Client: The target is a DUF2845 domain-containing protein from Chitinivorax, possibly just one domain of it, and I have a 93-residue minibinder.

Target sequence: MLFWFMTTASCLAADITDTAADFRAMRQRHGHFDGGPWQPALDQWQGKKHQAMQKLARHVWQQRLGTAQVRQLMGEPDELIRPDMPMYSAQIQHSNWQGQPAGELWLYNWRGKHDRLVLAMGQGRVVATGWQNAWE

Starting binder: QSLSEEEKEEFREMLLEAAEEDEDGNVDLGEPIRLPSMDAMHQFLDVVYQVQSELKAETGITVLYNVNIILDSGRSFELEIVGGTVTILRVRN

What is the site like?

Consultant: It is mostly aromatic loop residues, including the target's His32, Phe33, Trp38, Trp45 and Trp135, with Arg111 and His114 on strands and Glu136 at the chain's end. The structures and binding effects, however plausible, are computed rather than measured. Each variant is compared with the reference, the best design so far.

Client: What does V86I do, in the binder's fifth strand?

Consultant: Predicted affinity is essentially unchanged. Isoleucine keeps valine's contact with target Trp135 and also reaches target His114, but binder Thr85 lets go of that histidine, perhaps cancelling the gain. The starting design remains the reference.

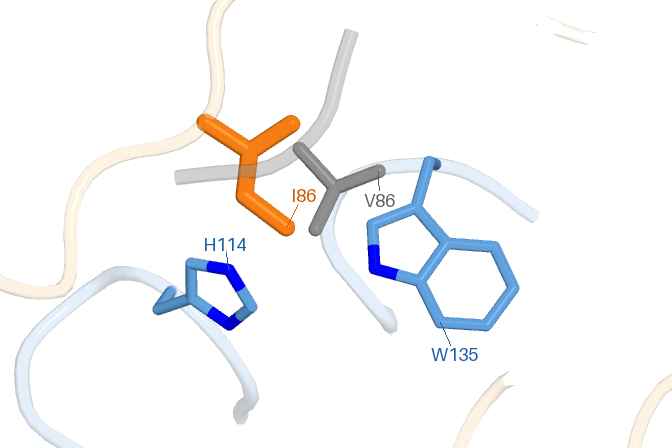
V86I beside target His114 and Trp135, with the old side chain gray, the new one orange and target residues blue. In every panel, a dashed line is a polar contact in that particular model; the text counts only contacts that most of the models share.

Client: And I88V, further along that strand?

Consultant: It scores level with the reference and is not kept. Valine still rests against target Trp135, so isoleucine's extra carbon seems dispensable.

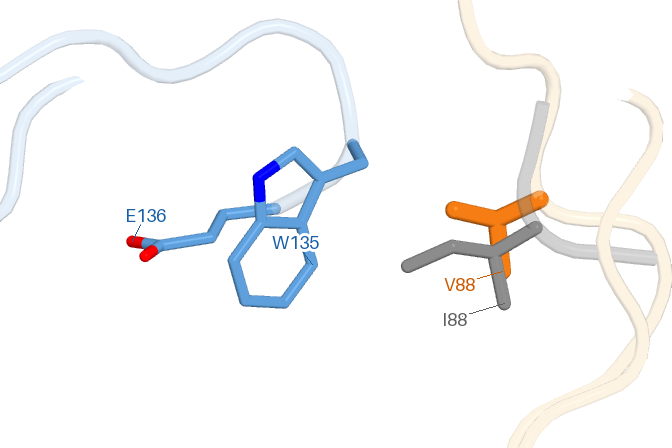
I88V with target Trp135 and Glu136.

Client: What about D46S, in the second helix?

Consultant: The calculation strongly disfavors it. Binder Asp46 nestles against target Trp38, Gln44 and Trp45, hydrogen-bonds to the Trp45 backbone and forms a salt bridge with target Arg111. Serine yields no reliable binding arrangement, probably because it lacks both the reach and the charge.

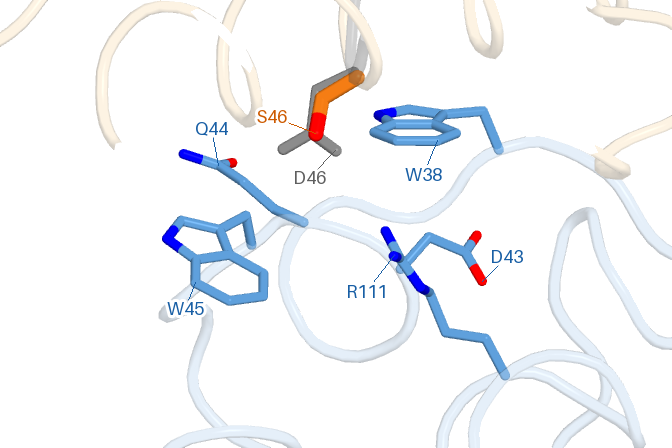
D46S overlaid on the reference pose, near target Trp38, Gln44, Trp45 and Arg111.

Client: How does the loop replacement G83N fare?

Consultant: Predicted affinity is lower. The glycine only grazes target His32, and asparagine finds no lasting partner. The contacts explain little, though the loop may need glycine's backbone freedom.

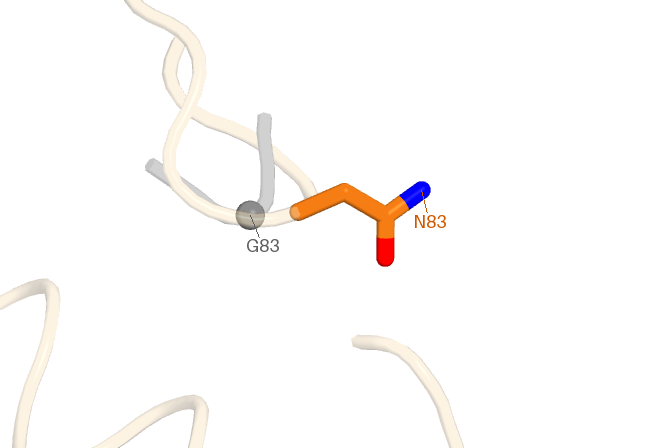
G83N, with no target residue near enough to draw.

Client: And S53M, in the second helix?

Consultant: It scores below the reference. Methionine lies against target His32 and Trp38 but cannot make serine's hydrogen bond to His32, and binder Thr85 loses target His114. Added nonpolar surface apparently does not repay those losses.

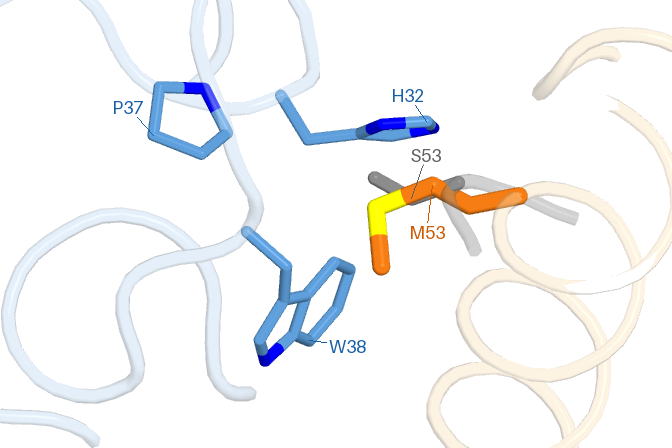
S53M among target His32, Pro37 and Trp38.

Client: What happens with Y49V, one turn earlier?

Consultant: Predicted affinity decreases. Binder Tyr49 sets its ring against target Phe33 and Trp38. Valine touches target His32, Trp38 and Trp135 but loses Phe33, suggesting that a small branched side chain fills this aromatic corner less well.

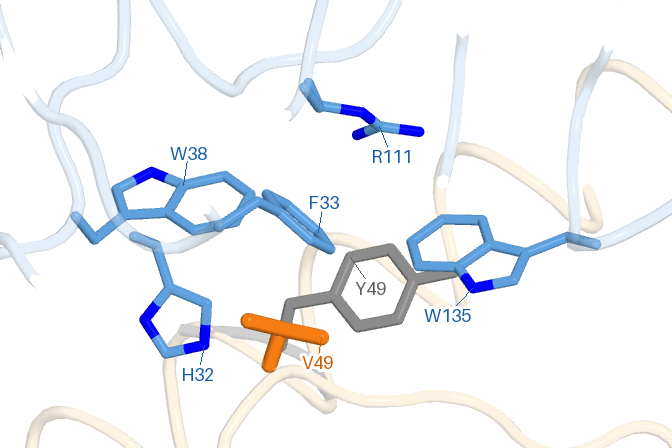
Y49V with target His32, Phe33, Trp38 and Trp135.

Client: What about G84S, in the loop?

Consultant: Predicted affinity increases greatly, and this becomes the reference. Where glycine only skims target His32, Phe33 and His114, serine settles against His32 and Phe33. Binder Ser53 gains contact with target Trp38, although hydrogen bonds to target Glu136 and His114 disappear elsewhere. Serine may fill a small gap or steady the loop, but the contacts only partly explain so large an effect.

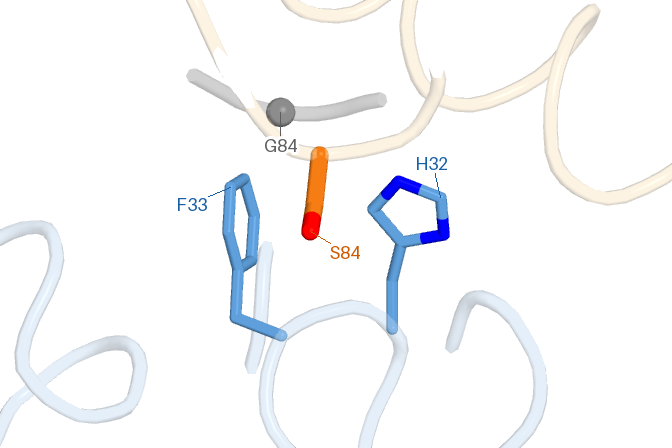
G84S beside target His32 and Phe33.

Client: Suppose M38K and D39E in the second helix are combined with F77W and T85I in the strands?

Consultant: The combination is superior by the score, and all four are carried forward. Binder Lys38 lies against target Trp135, which methionine only brushes in the serine variant. Binder Trp77 also reaches Trp135, whereas phenylalanine has no persistent contact. Glu39 gives up aspartate's hydrogen bond to target Trp45, and binder position 85 stays clear of the target either way. Elsewhere, binder His42 regains its bond to target Glu136, while binder Val86 loses Trp135. Enclosing that tryptophan more fully may help, but no single replacement can take the credit.

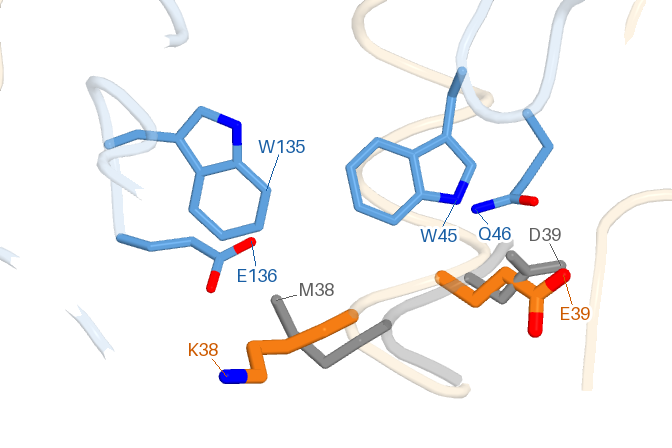
M38K and D39E near target Trp45, Trp135 and Glu136.

Client: What does D46S do in this background?

Consultant: It scores far below the reference, again without a dependable pose. The accumulated replacements evidently cannot stand in for aspartate's links to target Arg111 and the Trp45 backbone.

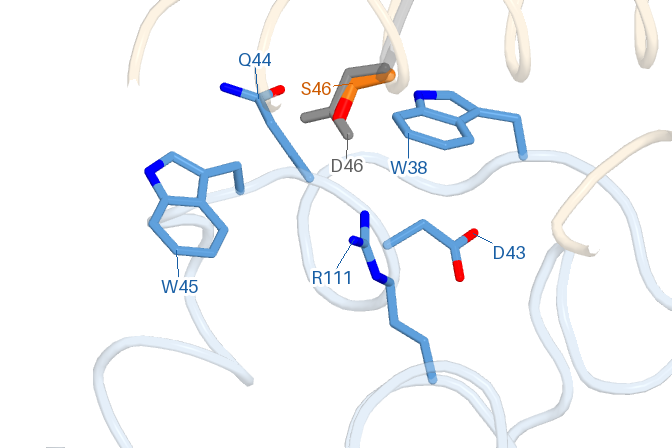
D46S superimposed on the reference pose, with target Trp38, Trp45 and Arg111.

Client: And H42D, a helical turn away?

Consultant: Predicted affinity is much lower. Binder His42 touches target Trp45 and Trp135 and hydrogen-bonds to target Glu136. With aspartate, the complex cannot be placed with confidence. Removing the ring and putting a negative charge beside a glutamate are both likely causes.

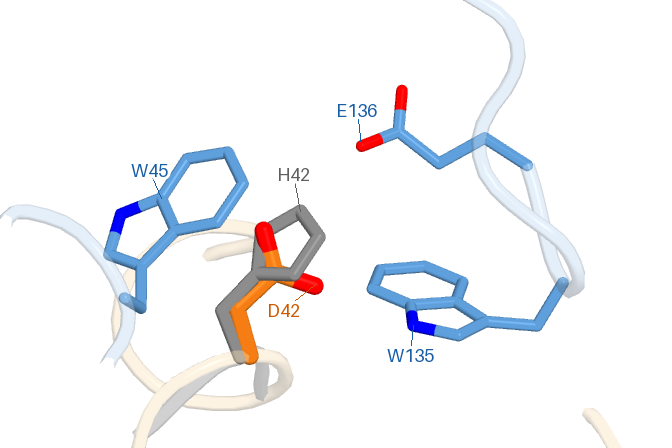
H42D overlaid on the reference pose, among target Trp45, Trp135 and Glu136.

Client: How about E39D, M41H, L45V and D46S, all in the second helix?

Consultant: That set is heavily disfavored by the calculation, and no trustworthy pose emerges. In the reference, binder Met41 and Leu45 press against target Trp135, while Glu39 hardly meets target Trp45. D46S alone is enough to unsettle the complex, so we learn little about the other three.

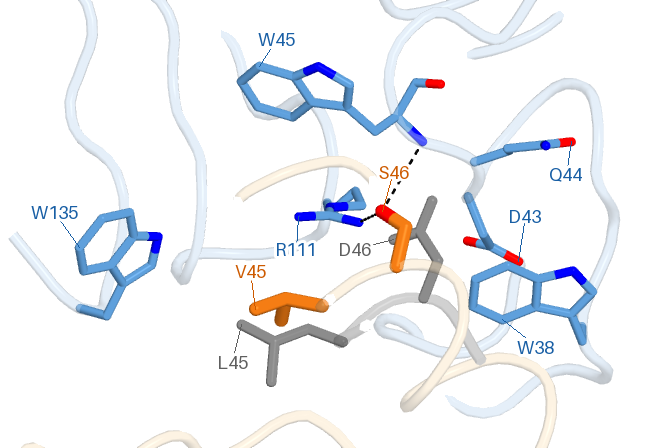
D46S and L45V with target Trp38, Trp45, Arg111 and Trp135.

Client: What about V86L, in the fifth strand?

Consultant: The calculation favors it, making it the new reference. Valine here touches target His114, whereas leucine reaches target Trp135. Binder Tyr49 now meets His114, and binder Ser84 recovers target His32. Leucine branches further from the backbone than valine or isoleucine, which may suit the tryptophan while leaving room by the histidine.

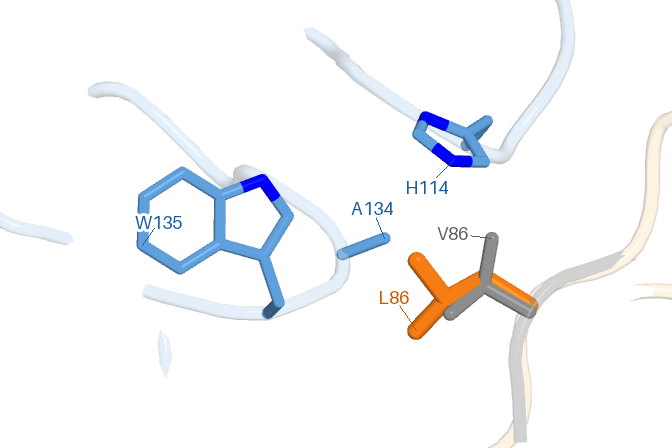
V86L near target His114, Ala134 and Trp135.

Client: And M41H, L45M, Q52E and L86D together?

Consultant: Predicted affinity decreases sharply. Binder His41 and Met45 keep their predecessors' contact with target Trp135, and Glu52 turns a glancing touch on target His32 into a hydrogen bond. However, binder Asp86 loses Trp135, as does Lys38, which forms a salt bridge with target Glu136. Binder Tyr49 loses target His114 too. A charge in leucine's nonpolar place is a plausible culprit, though it is not isolated.

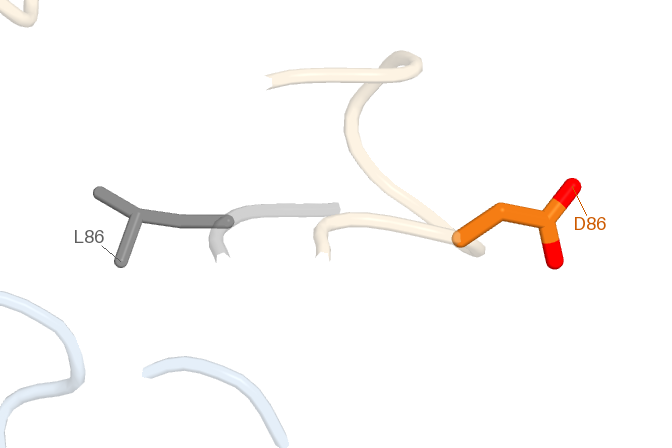
L86D with the old binder overlaid on the new pose and no target residue within drawing range.

Client: What comes of D46I, S53M, L86K and I88F?

Consultant: They are far inferior by the score, with no credible docking arrangement. Isoleucine cannot reproduce Asp46's polar bonds, nor methionine Ser53's bond, now to the target Trp38 backbone. The other two replacements alter binder side chains lining target Trp135. Losing Asp46 is the natural suspect, but the blame may be shared.

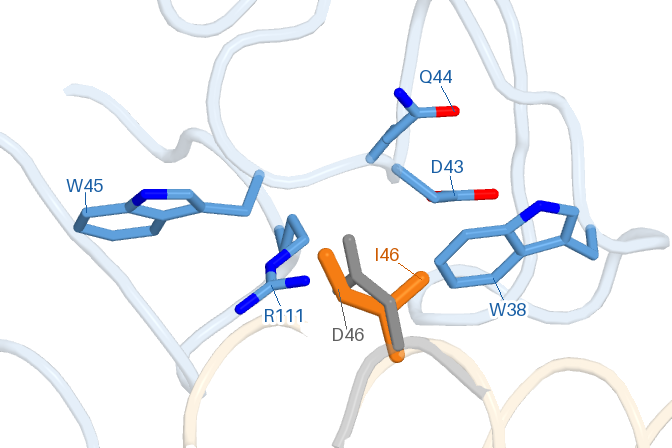
D46I laid over the reference pose, near target Trp38, Gln44, Trp45 and Arg111.

Client: How do E39S, M41R, Y49F and I88Y fare?

Consultant: Predicted affinity is lower, and the pose shifts. Binder Phe49 keeps target His32, Phe33 and Trp38 and gains Trp135, but loses tyrosine's hydrogen bond to target His114. Binder Arg41 bonds to the Trp135 backbone in place of methionine's packing, while Ser39 and Tyr88 make no sustained contact. Binder Lys38 and His42 also leave Trp135, so a looser hold on that ring may contribute.

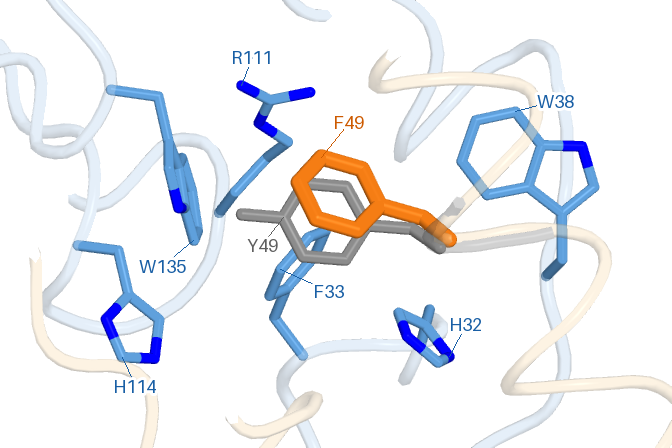
Y49F among target His32, Phe33, Trp38, His114 and Trp135.

Client: What if Y49F comes with Q50T, G83T and L86F?

Consultant: That variant scores far below the reference. Binder Phe49 again lacks the hydroxyl for target His114, Thr50 scarcely reaches target Trp38 where glutamine lies against it, and Thr83 loses glycine's backbone hydrogen bond to target His32. Binder Phe86 touches target His114, Ala134 and Trp135, but that broader contact does not rescue the set. The individual effects cannot be separated.

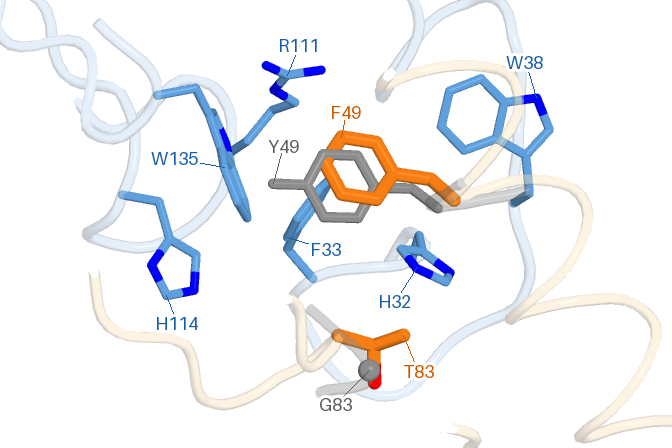
Y49F and G83T with target His32, Phe33, Trp38 and His114.

Client: What does L45M do alone?

Consultant: Predicted affinity hardly moves, so leucine stays. Methionine has only a faint contact with target Trp135, while binder Glu39 gains a hydrogen bond to target Trp45, possibly compensating.

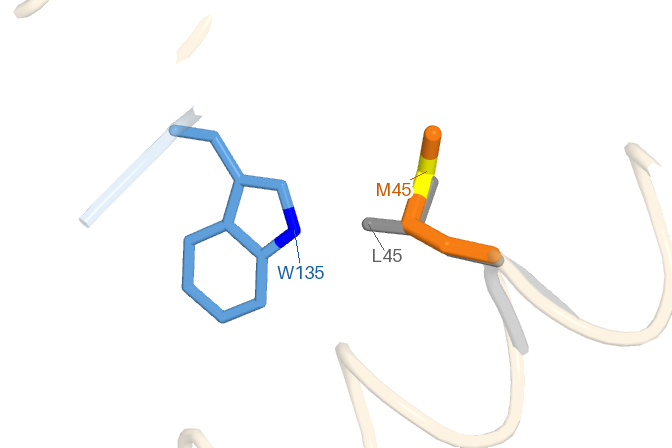
L45M beside target Trp135.

Client: And Q50T, W77S, G83E and I88T?

Consultant: The calculation disfavors them by a wide margin. Binder Ser77 loses tryptophan's packing and hydrogen bond with target Trp135, and Thr88 leaves that ring, merely grazing target His114. Binder Thr50 largely withdraws from target Trp38, and Glu83 loses glycine's bond to target His32. The pose moves, and binder Lys38, Met41 and His42 also come off Trp135. Stripping its surroundings probably matters, though no replacement is singled out.

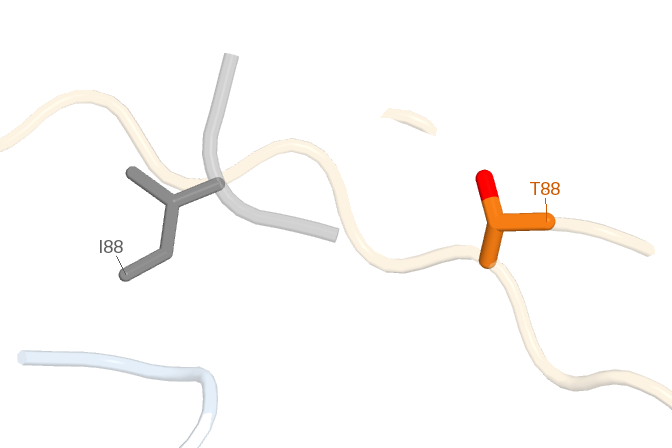
I88T with the old binder superimposed on the new pose and no target residue close enough to show.

Client: Which design is best overall?

Consultant: The one carrying M38K, D39E, F77W, G84S, T85I and V86L. Its predicted affinity is far higher than the starting design's, and its interface is modelled with confidence.

Final binder: QSLSEEEKEEFREMLLEAAEEDEDGNVDLGEPIRLPSKEAMHQFLDVVYQVQSELKAETGITVLYNVNIILDSGRSWELEIVGSILTILRVRN

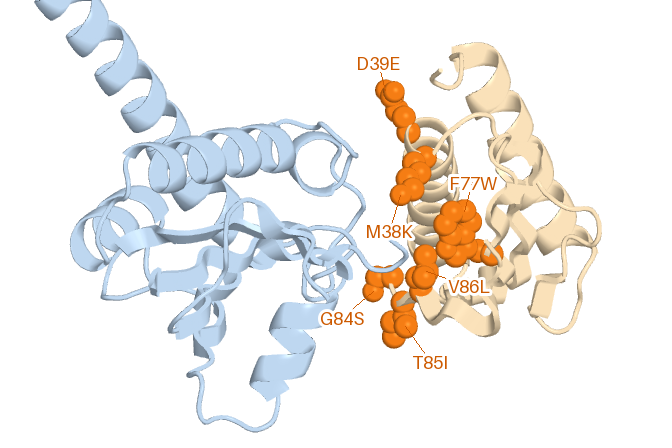
The final complex, with the target pale blue, the binder pale orange and side chains that differ from the start as orange spheres.

Client: So what does this target want from a binder?

Consultant: The predictions favor two polar anchors on the second helix: Asp46, paired with target Arg111 and the Trp45 backbone, and His42, against target Trp45, Trp135 and Glu136. They also favor surrounding Trp135 with largely nonpolar surface, supplied by binder Met41, Leu45, Trp77, Leu86, Ile88 and the stem of Lys38. Conservative replacements at 45 and 88 appear tolerable.

Toward target His32, Phe33 and Trp38, they favor binder Tyr49, whose ring packs while its hydroxyl can reach target His114, alongside small residues: Ser53, Gly83 and Ser84.

They argue against removing the charge at binder position 46, putting aspartate at 42, shrinking 49 or enlarging 53 and 83. Less certainly, since the evidence comes from combined replacements, avoid charges at 86 and small polar side chains at 77 and 88.